Designing a minibinder against a Lachnospiraceae DUF370 domain-containing protein

Target sequence: MDVQVSTLCYIPKRNIKYYVAYAGAAIINDIQRKKDAGLVIDCTRGKKILSVVYLQSGEAVLVNTKLSTLHTRMEEAEKKEKE

Starting binder sequence: SEEDLEIDRQILEVLLKREDEIIRRLEKGEGVTVFVIVPLKSRGGKIVPFTIGIASVDAFRELVQLYKEAVEQ

Predicted structure:
């Protein structure tokens, strides 16, 4: 199942490790380290970073999508997999 | 910042306190969503919710380590 994490950005659910708010020193500093290593995929389209989706690849996707919206889309994908 | 570390410490505390429950659910193949309520001193005690979605035991352990490193510097 693909999860829409942003406008025109879809990620297979199996590729997602965790998703979190773009907040706190742990996440903000880790995203900077990943930027320096070329491991950040920016899907914010220049808008404020609200959430981060960490991938199995080690890449991280930055989105302007609210965490509550991501949660809902993940739950919907989970339900479909059980059907 | 000090606010950022306050957030990290409170998130880590919840992840560790609920570790056994979270791992048990992840071992059953369930995705786990953790809701952490953080009162921020820097904002006069304003309560800020954080949602964390976790897909696997390995992902959980990685995330915990990330917060531990930030808190310990």
């Amino acid at each position: 199942m693909d999860v829409q994490v942003s406008t025109l950005c879809y990620i297979p659910k199996r590729n997602i490790k965790y998703y979190v708010a773009y907040a706190g020193a742990a996440i903000i500093n880790d995203i900077q380290r990943k930027k320096d290593a070329g491991l950040v995929i920016d899907c914010t389209r220049g808008k404020k970073i609200l959430s981060v989706v960490y991938l199995q690849s080690g890449e991280a996707v930055l989105v302007n999508t609210k965490l509550s919206t991501l949660h809902t889309r993940m739950e919907e994908a989970e339900k479909k997999e059980k059907e | 910042s000090e606010e950022d570390l306050e957030i990290d410490r409170q998130i880590l505390e919840v992840l560790l306190k609920r570790e056994d429950e979270i791992i048990r659910r992840l071992e059953k193949g369930e995705g786990v969503t953790v809701f952490v309520i953080v009162p921020l001193k820097s904002r006069g005690g304003k309560i800020v919710p954080f949602t964390i979605g976790i897909a696997s035991v390995d992902a959980f352990r990685e995330l915990v380590q990330l917060y531990k490193e930030a808190v310990e510097q």

Every structure and binding outcome here is a computed prediction, with no experimental measurement behind it.

Q: The first step is Thr51→Pro/Gly53→Trp, in the binder's second strand. Thr51 touches target Leu67, and Gly53 shares a backbone hydrogen bond with target Tyr19. Does the pair do anything to predicted binding?

A: Yes, it strengthens predicted binding, and this becomes the working design. Pro51 touches target Leu67 and His71, though binder Thr33 loses its hydrogen bond to His71. Trp53 keeps the backbone bond, lies against target Ile16, Tyr19 and Met74, and hydrogen-bonds to Glu78. Its ring plausibly covers a nonpolar patch that glycine leaves bare, but the two substitutions cannot be credited separately.

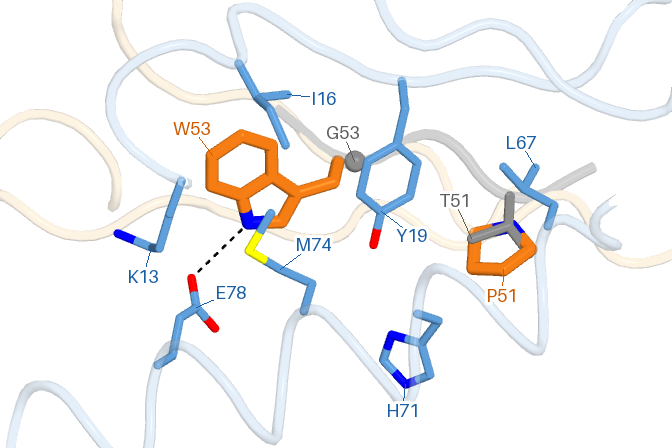
Gly53→Trp and Thr51→Pro, with old side chains gray and new ones orange, beside target residues in blue, including Tyr19, Leu67, Met74 and Glu78. Dashes in these pictures mark polar contacts in a single prediction; some don't hold up in repeat predictions, and the text doesn't count them.

Q: Next is Asp8→Gly/Phe50→Tyr. Asp8, in the first helix, touches target Gly24 and hydrogen-bonds to the backbone of Ala25 and Ala26. Phe50, in the second strand, meets target Ala21, Ala23 and Leu67. Does this variant lose predicted affinity?

A: Yes, much predicted affinity is lost, and the pair is dropped. Gly8 makes no lasting contact, and Tyr50 loses target Ala23, while binder Trp53 gains target Lys13. Losing the aspartate's hydrogen bonds is a likely cause, though the tyrosine may contribute.

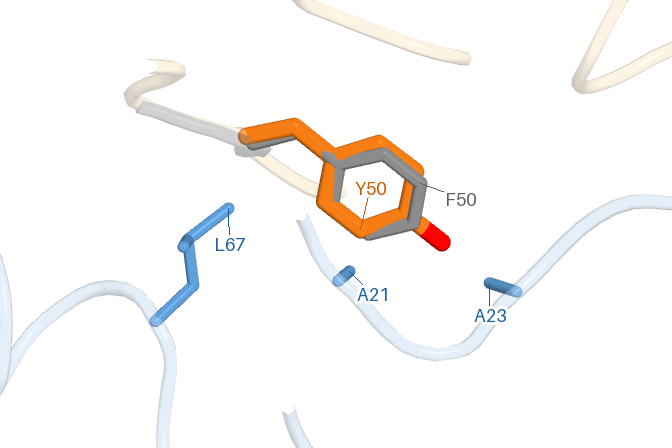
Phe50→Tyr beside target Ala21, Ala23 and Leu67.

Q: Binder Asp4, in the first helix, touches target Gly24 and Ala25, while binder Trp53 covers the patch around target Tyr19. With Asp4→Leu/Trp53→Leu, is the binder predicted to become less sticky?

A: Yes, it is predicted to be far less sticky, so the working design stands. Leu4 adds target Ile28, but Leu53 loses target Ile16 and Glu78. The salt bridge from binder Glu30 to target Lys82 also goes. The smaller side chain at 53 may be responsible, though this step does not isolate it.

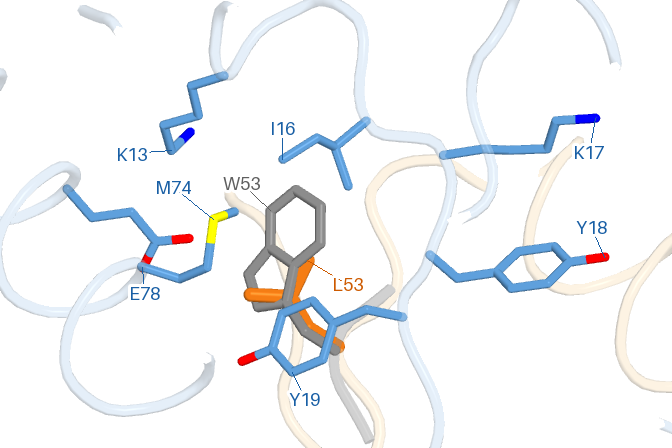
Trp53→Leu beside target Ile16, Tyr19, Met74 and Glu78.

Q: Thr33, in the binder's first strand, rests against target His71. Does Thr33→Gln make the modelled association less stable?

A: Yes, the modelled association is less stable, and threonine stays. Gln33 still touches target His71, but binder Phe35 and Pro51 no longer do. The longer side chain may disturb how its neighbours fit around the histidine.

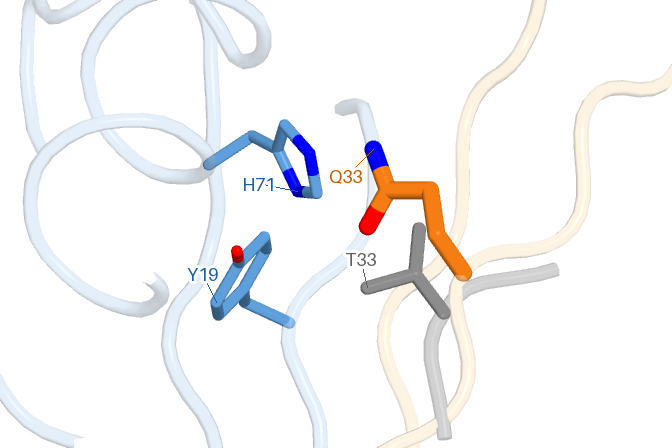
Thr33→Gln beside target Tyr19 and His71.

Q: Tyr67, in the binder's second helix, contacts target Ala26 and Ile27. Does Tyr67→Met undermine what the working design is predicted to do well?

A: Yes, it undermines predicted binding and is discarded. Met67 reaches only target Ala26, and binder Glu62 loses its hold on target Tyr18, although binder Asp4 gains a backbone hydrogen bond to target Ala25. A broad ring probably fills this space better than a flexible chain.

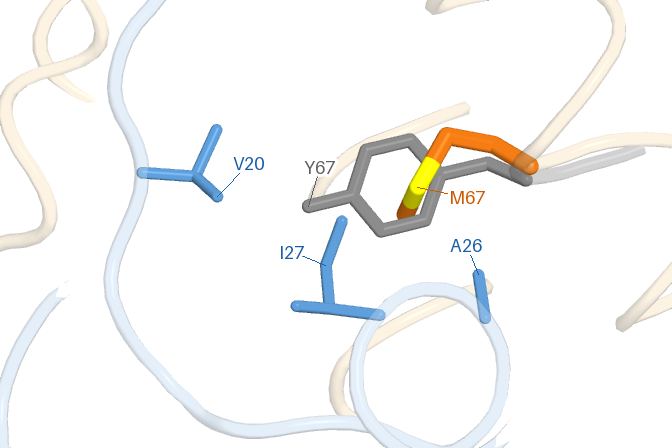
Tyr67→Met beside target Val20, Ala26 and Ile27.

Q: Binder Trp53 contacts target Ile16, Tyr19, Met74 and Glu78. Does Trp53→Leu alone bring stronger predicted binding than the working design's?

A: No, predicted binding weakens greatly, and tryptophan stays. Leucine retains target Tyr19, backbone bond included, and Met74, but misses Ile16 and cannot hydrogen-bond to Glu78. This single substitution suggests that the indole's reach and its NH group supply something a smaller hydrophobic side chain cannot.

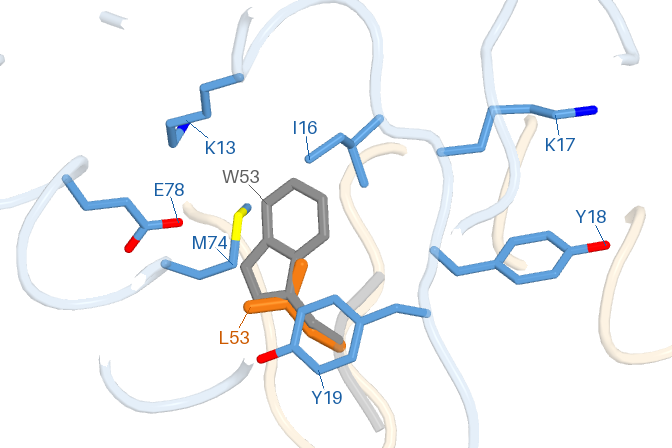
Trp53→Leu with target Ile16, Tyr19, Met74 and Glu78.

Q: Binder Asp4 sits against target Gly24 and Ala25, and Leu63, in the binder's second helix, against target Tyr18 and Val20. Does Asp4→Thr/Leu63→Trp affect predicted binding at all?

A: Yes, it sharply weakens predicted binding and is set aside. Both new residues keep the same partners. Elsewhere, binder Trp53 and Ala59 gain target Tyr18, while binder Phe35 and Pro51 lose target His71. A bulky Trp63 might shift the binder's seating, but Thr4 could share the blame.

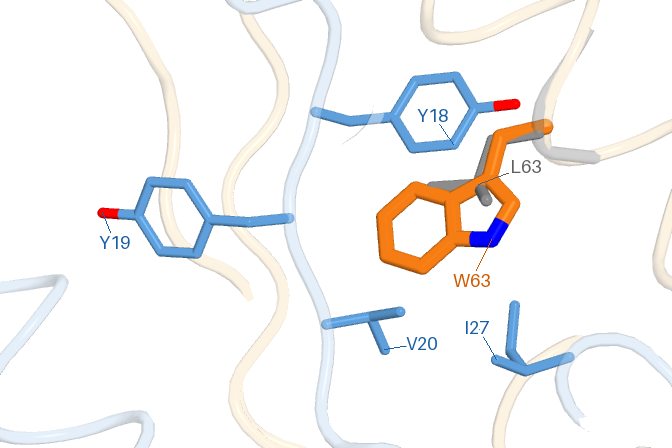
Leu63→Trp beside target Tyr18, Tyr19, Val20 and Ile27.

Q: Ile52, in the binder's second strand, touches target Val20. Ala55, in the following loop, touches target Lys17 and shares a backbone hydrogen bond with it. Does the Ile52→Leu/Ala55→Asp variant lose computed affinity?

A: Yes, computed affinity falls steeply, and neither substitution is kept. Both positions retain their contacts and Asp55 adds a hydrogen bond to target Gln56, while binder Pro51 loses target His71. These contacts do not explain so large a drop.

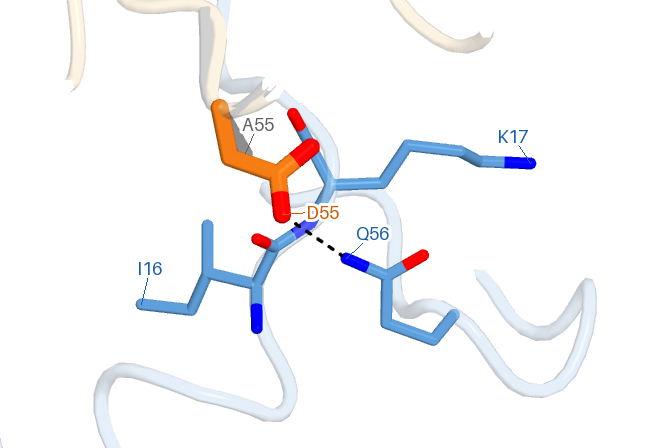
Ala55→Asp beside target Ile16, Lys17 and Gln56.

Q: Binder Phe50 lies against target Ala21, Ala23 and Leu67. With Phe50→Leu, is the binder expected to become less sticky?

A: No, it is expected to be stickier, and Leu50 joins the working design. It keeps target Ala21 and Leu67 and gives up Ala23, while binder Trp53 gains target Lys13. Leucine may fit here more comfortably than a ring. The same shifts accompany Asp8→Gly/Phe50→Tyr, however, so they do not guarantee a gain.

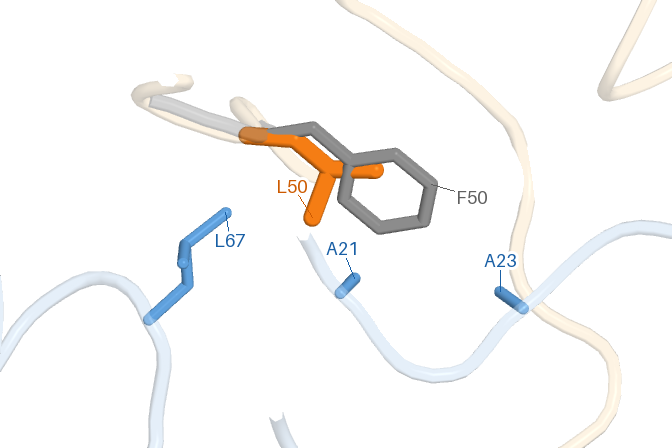
Phe50→Leu beside target Ala21, Ala23 and Leu67.

Q: Binder Asp4 touches target Gly24 and Ala25, and binder Trp53 now spans target Lys13, Ile16, Tyr19, Met74 and Glu78. Does Asp4→Tyr/Trp53→Thr destabilize the modelled association?

A: Yes, the modelled association is far less stable, and the pair is rejected. The binder cannot be placed reliably on the target, so its contacts are unknown. Removing tryptophan is a plausible cause, given the leucine result, but Tyr4 may also matter.

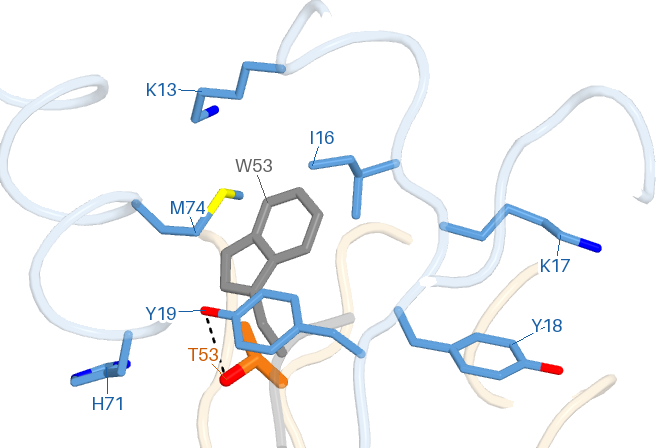
Trp53→Thr with target Lys13, Ile16, Tyr19 and Met74.

Q: Binder Asp4 and Asp8 both meet target Gly24 and Ala25, and Asp8 hydrogen-bonds to the target backbone at Ala25 and Ala26. Does Asp4→Leu/Asp8→Gln undermine the working design's predicted hold?

A: Yes, the predicted hold suffers badly, and both aspartates stay. Gln8 preserves the hydrogen bonds, but Leu4 loses target Ala25, binder Ile7 and Gln8 miss target Gly24, and binder Leu50 loses target Ala21. A target helix begins at Ala25, and helix starts generally favor nearby negative charge, so removing both acids may be costly.

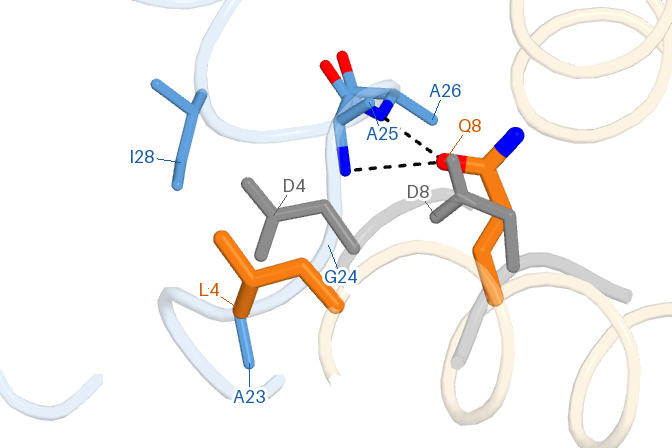
Asp8→Gln and Asp4→Leu beside target Gly24, Ala25 and Ala26.

Q: Phe35, in the binder's first strand, touches target His71, and binder Leu63 touches target Tyr18 and Val20. Does Phe35→Tyr/Leu63→His bring stronger predicted binding?

A: No, predicted binding is much weaker, and the working design is unchanged. Tyr35 hydrogen-bonds to target His71 and His63 keeps leucine's partners, but binder Leu50, Trp53 and Tyr67 lose target Ala21, Lys13 and Ile27, respectively. Either substitution might carry the cost of burying a polar group.

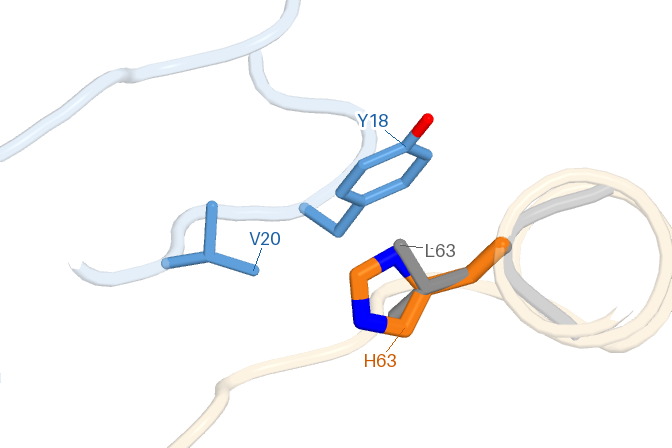
Leu63→His beside target Tyr18 and Val20.

Q: Binder Ile52 rests on target Val20. Does Ile52→Ala make any difference to computed binding?

A: Yes, it greatly weakens computed binding, so isoleucine stays. Ala52 only grazes target Tyr19 and Val20. Binder Phe35 and Pro51 lose target His71, and binder Leu50 loses target Ala21. Isoleucine's branched shape probably helps seat the strand, which would also fit the earlier result with Leu52.

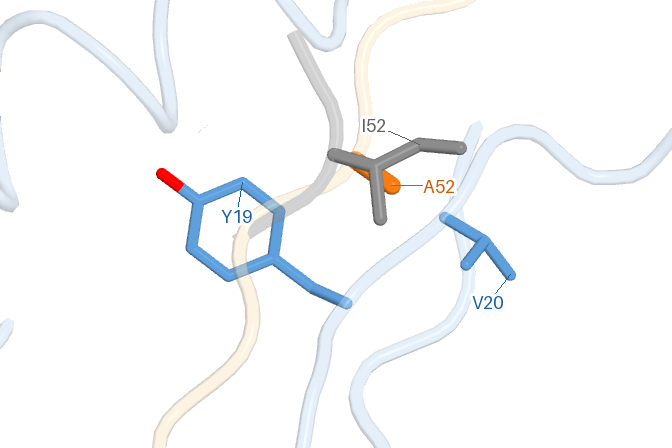
Ile52→Ala beside target Tyr19 and Val20.

Q: Asp20, in the binder's first helix, and Ile47, in its second strand, have no persistent contact with the target. Does the Asp20→Lys/Ile47→Lys variant lose predicted affinity?

A: No, it gains predicted affinity, and both lysines are carried forward. Neither settles against the target, so contacts do not explain the gain. Overall charge or an effect on the binder's own fold might contribute.

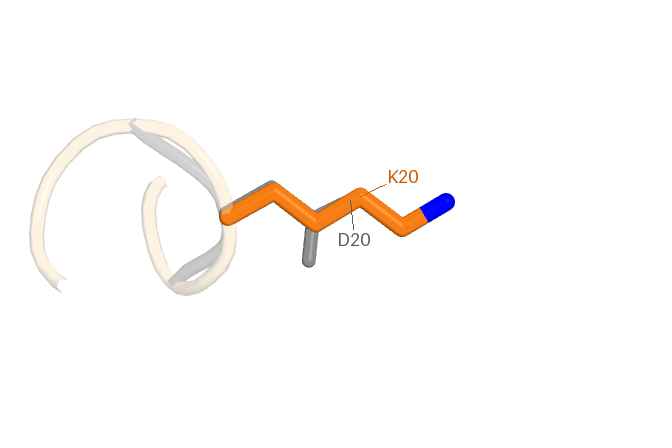
Asp20→Lys, with no target residue near enough to be drawn.

Q: Leu66, in the binder's second helix, touches target Asp30. With Leu66→Phe, is the binder predicted to become less sticky?

A: Yes, it is predicted to be less sticky, and leucine stays. Phe66 adds target Ala26 and Ile27, but binder Tyr67 loses that same Ile27 and binder Leu63 loses target Val20. The ring seems to gain contacts by crowding its neighbours.

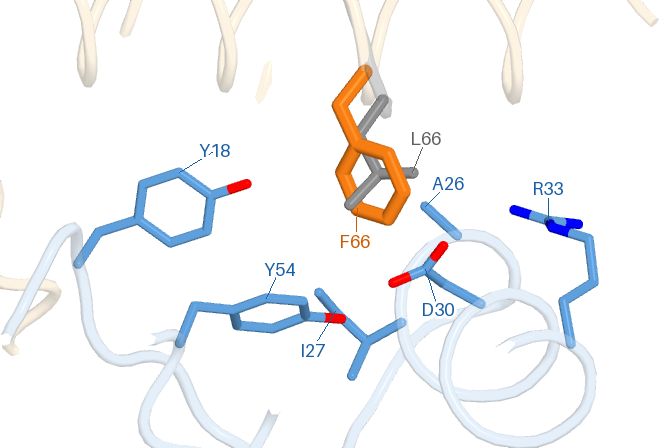
Leu66→Phe beside target Ala26, Ile27 and Asp30.

Q: Binder Trp53 covers the patch around target Tyr19, and binder Tyr67 meets target Ala26 and Ile27. Does Trp53→Gly/Tyr67→Thr make the modelled association less stable?

A: Yes, modelled stability drops greatly, and the pair is discarded. Gly53 retains only the backbone bond to target Tyr19, and Thr67 scarcely reaches target Ala26. Both losses probably count, since replacing either ring alone also weakens predicted binding.

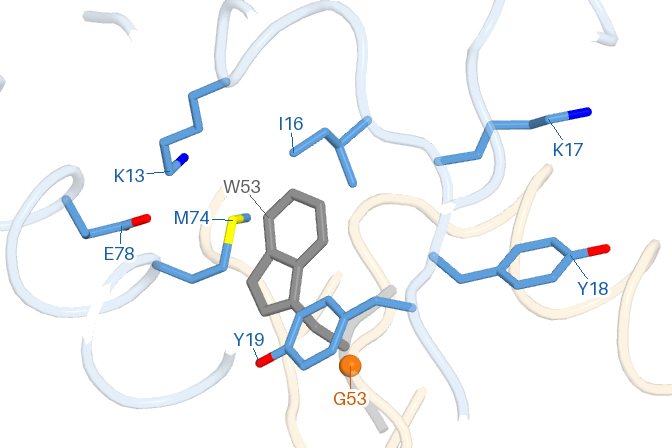
Trp53→Gly beside target Lys13, Ile16, Tyr19, Met74 and Glu78.

The best design overall carries Asp20→Lys/Ile47→Lys/Phe50→Leu/Thr51→Pro/Gly53→Trp. It is predicted to bind far better than the starting binder, with a confidently modelled interface.

Final binder sequence: SEEDLEIDRQILEVLLKREKEIIRRLEKGEGVTVFVIVPLKSRGGKKVPLPIWIASVDAFRELVQLYKEAVEQ

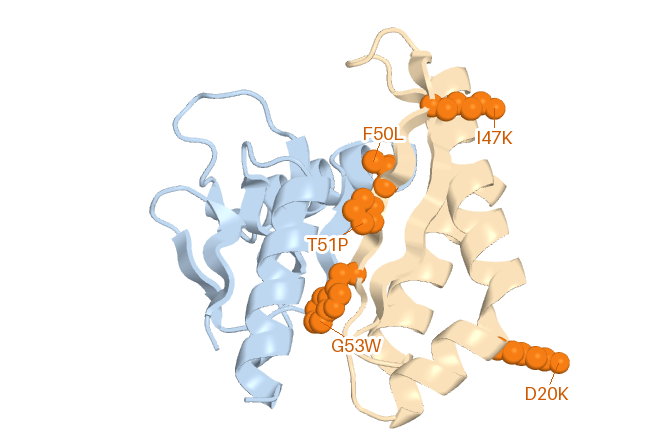
The whole final complex, with the target pale blue, the binder pale orange and the side chains that differ from the start as orange spheres.

The predictions favor a binder whose second strand and following loop pair with the target backbone at Tyr19 and Lys17. Along that strand they prefer leucine at 50, isoleucine at 52 against target Val20, and tryptophan at 53, which combines broad nonpolar contact with a hydrogen bond to target Glu78. Binder Pro51, introduced only alongside Trp53, joins Thr33 and Phe35 around target His71.

In the binder's helices, the predictions favor keeping Asp4 and Asp8 near target Ala25, and Leu63 against target Tyr18 and Val20, though that evidence comes from paired substitutions. Single substitutions support binder Leu66 and Tyr67. Binder Glu62 forms a salt bridge with target Lys17 but is never varied, and the lysines at binder positions 20 and 47 are favored as a pair, for unclear reasons.

The predictions argue against shrinking binder positions 52, 53 or 67, enlarging 33 or 66, stripping the acids from 4 and 8, or adding a contact at the expense of those its neighbours already make.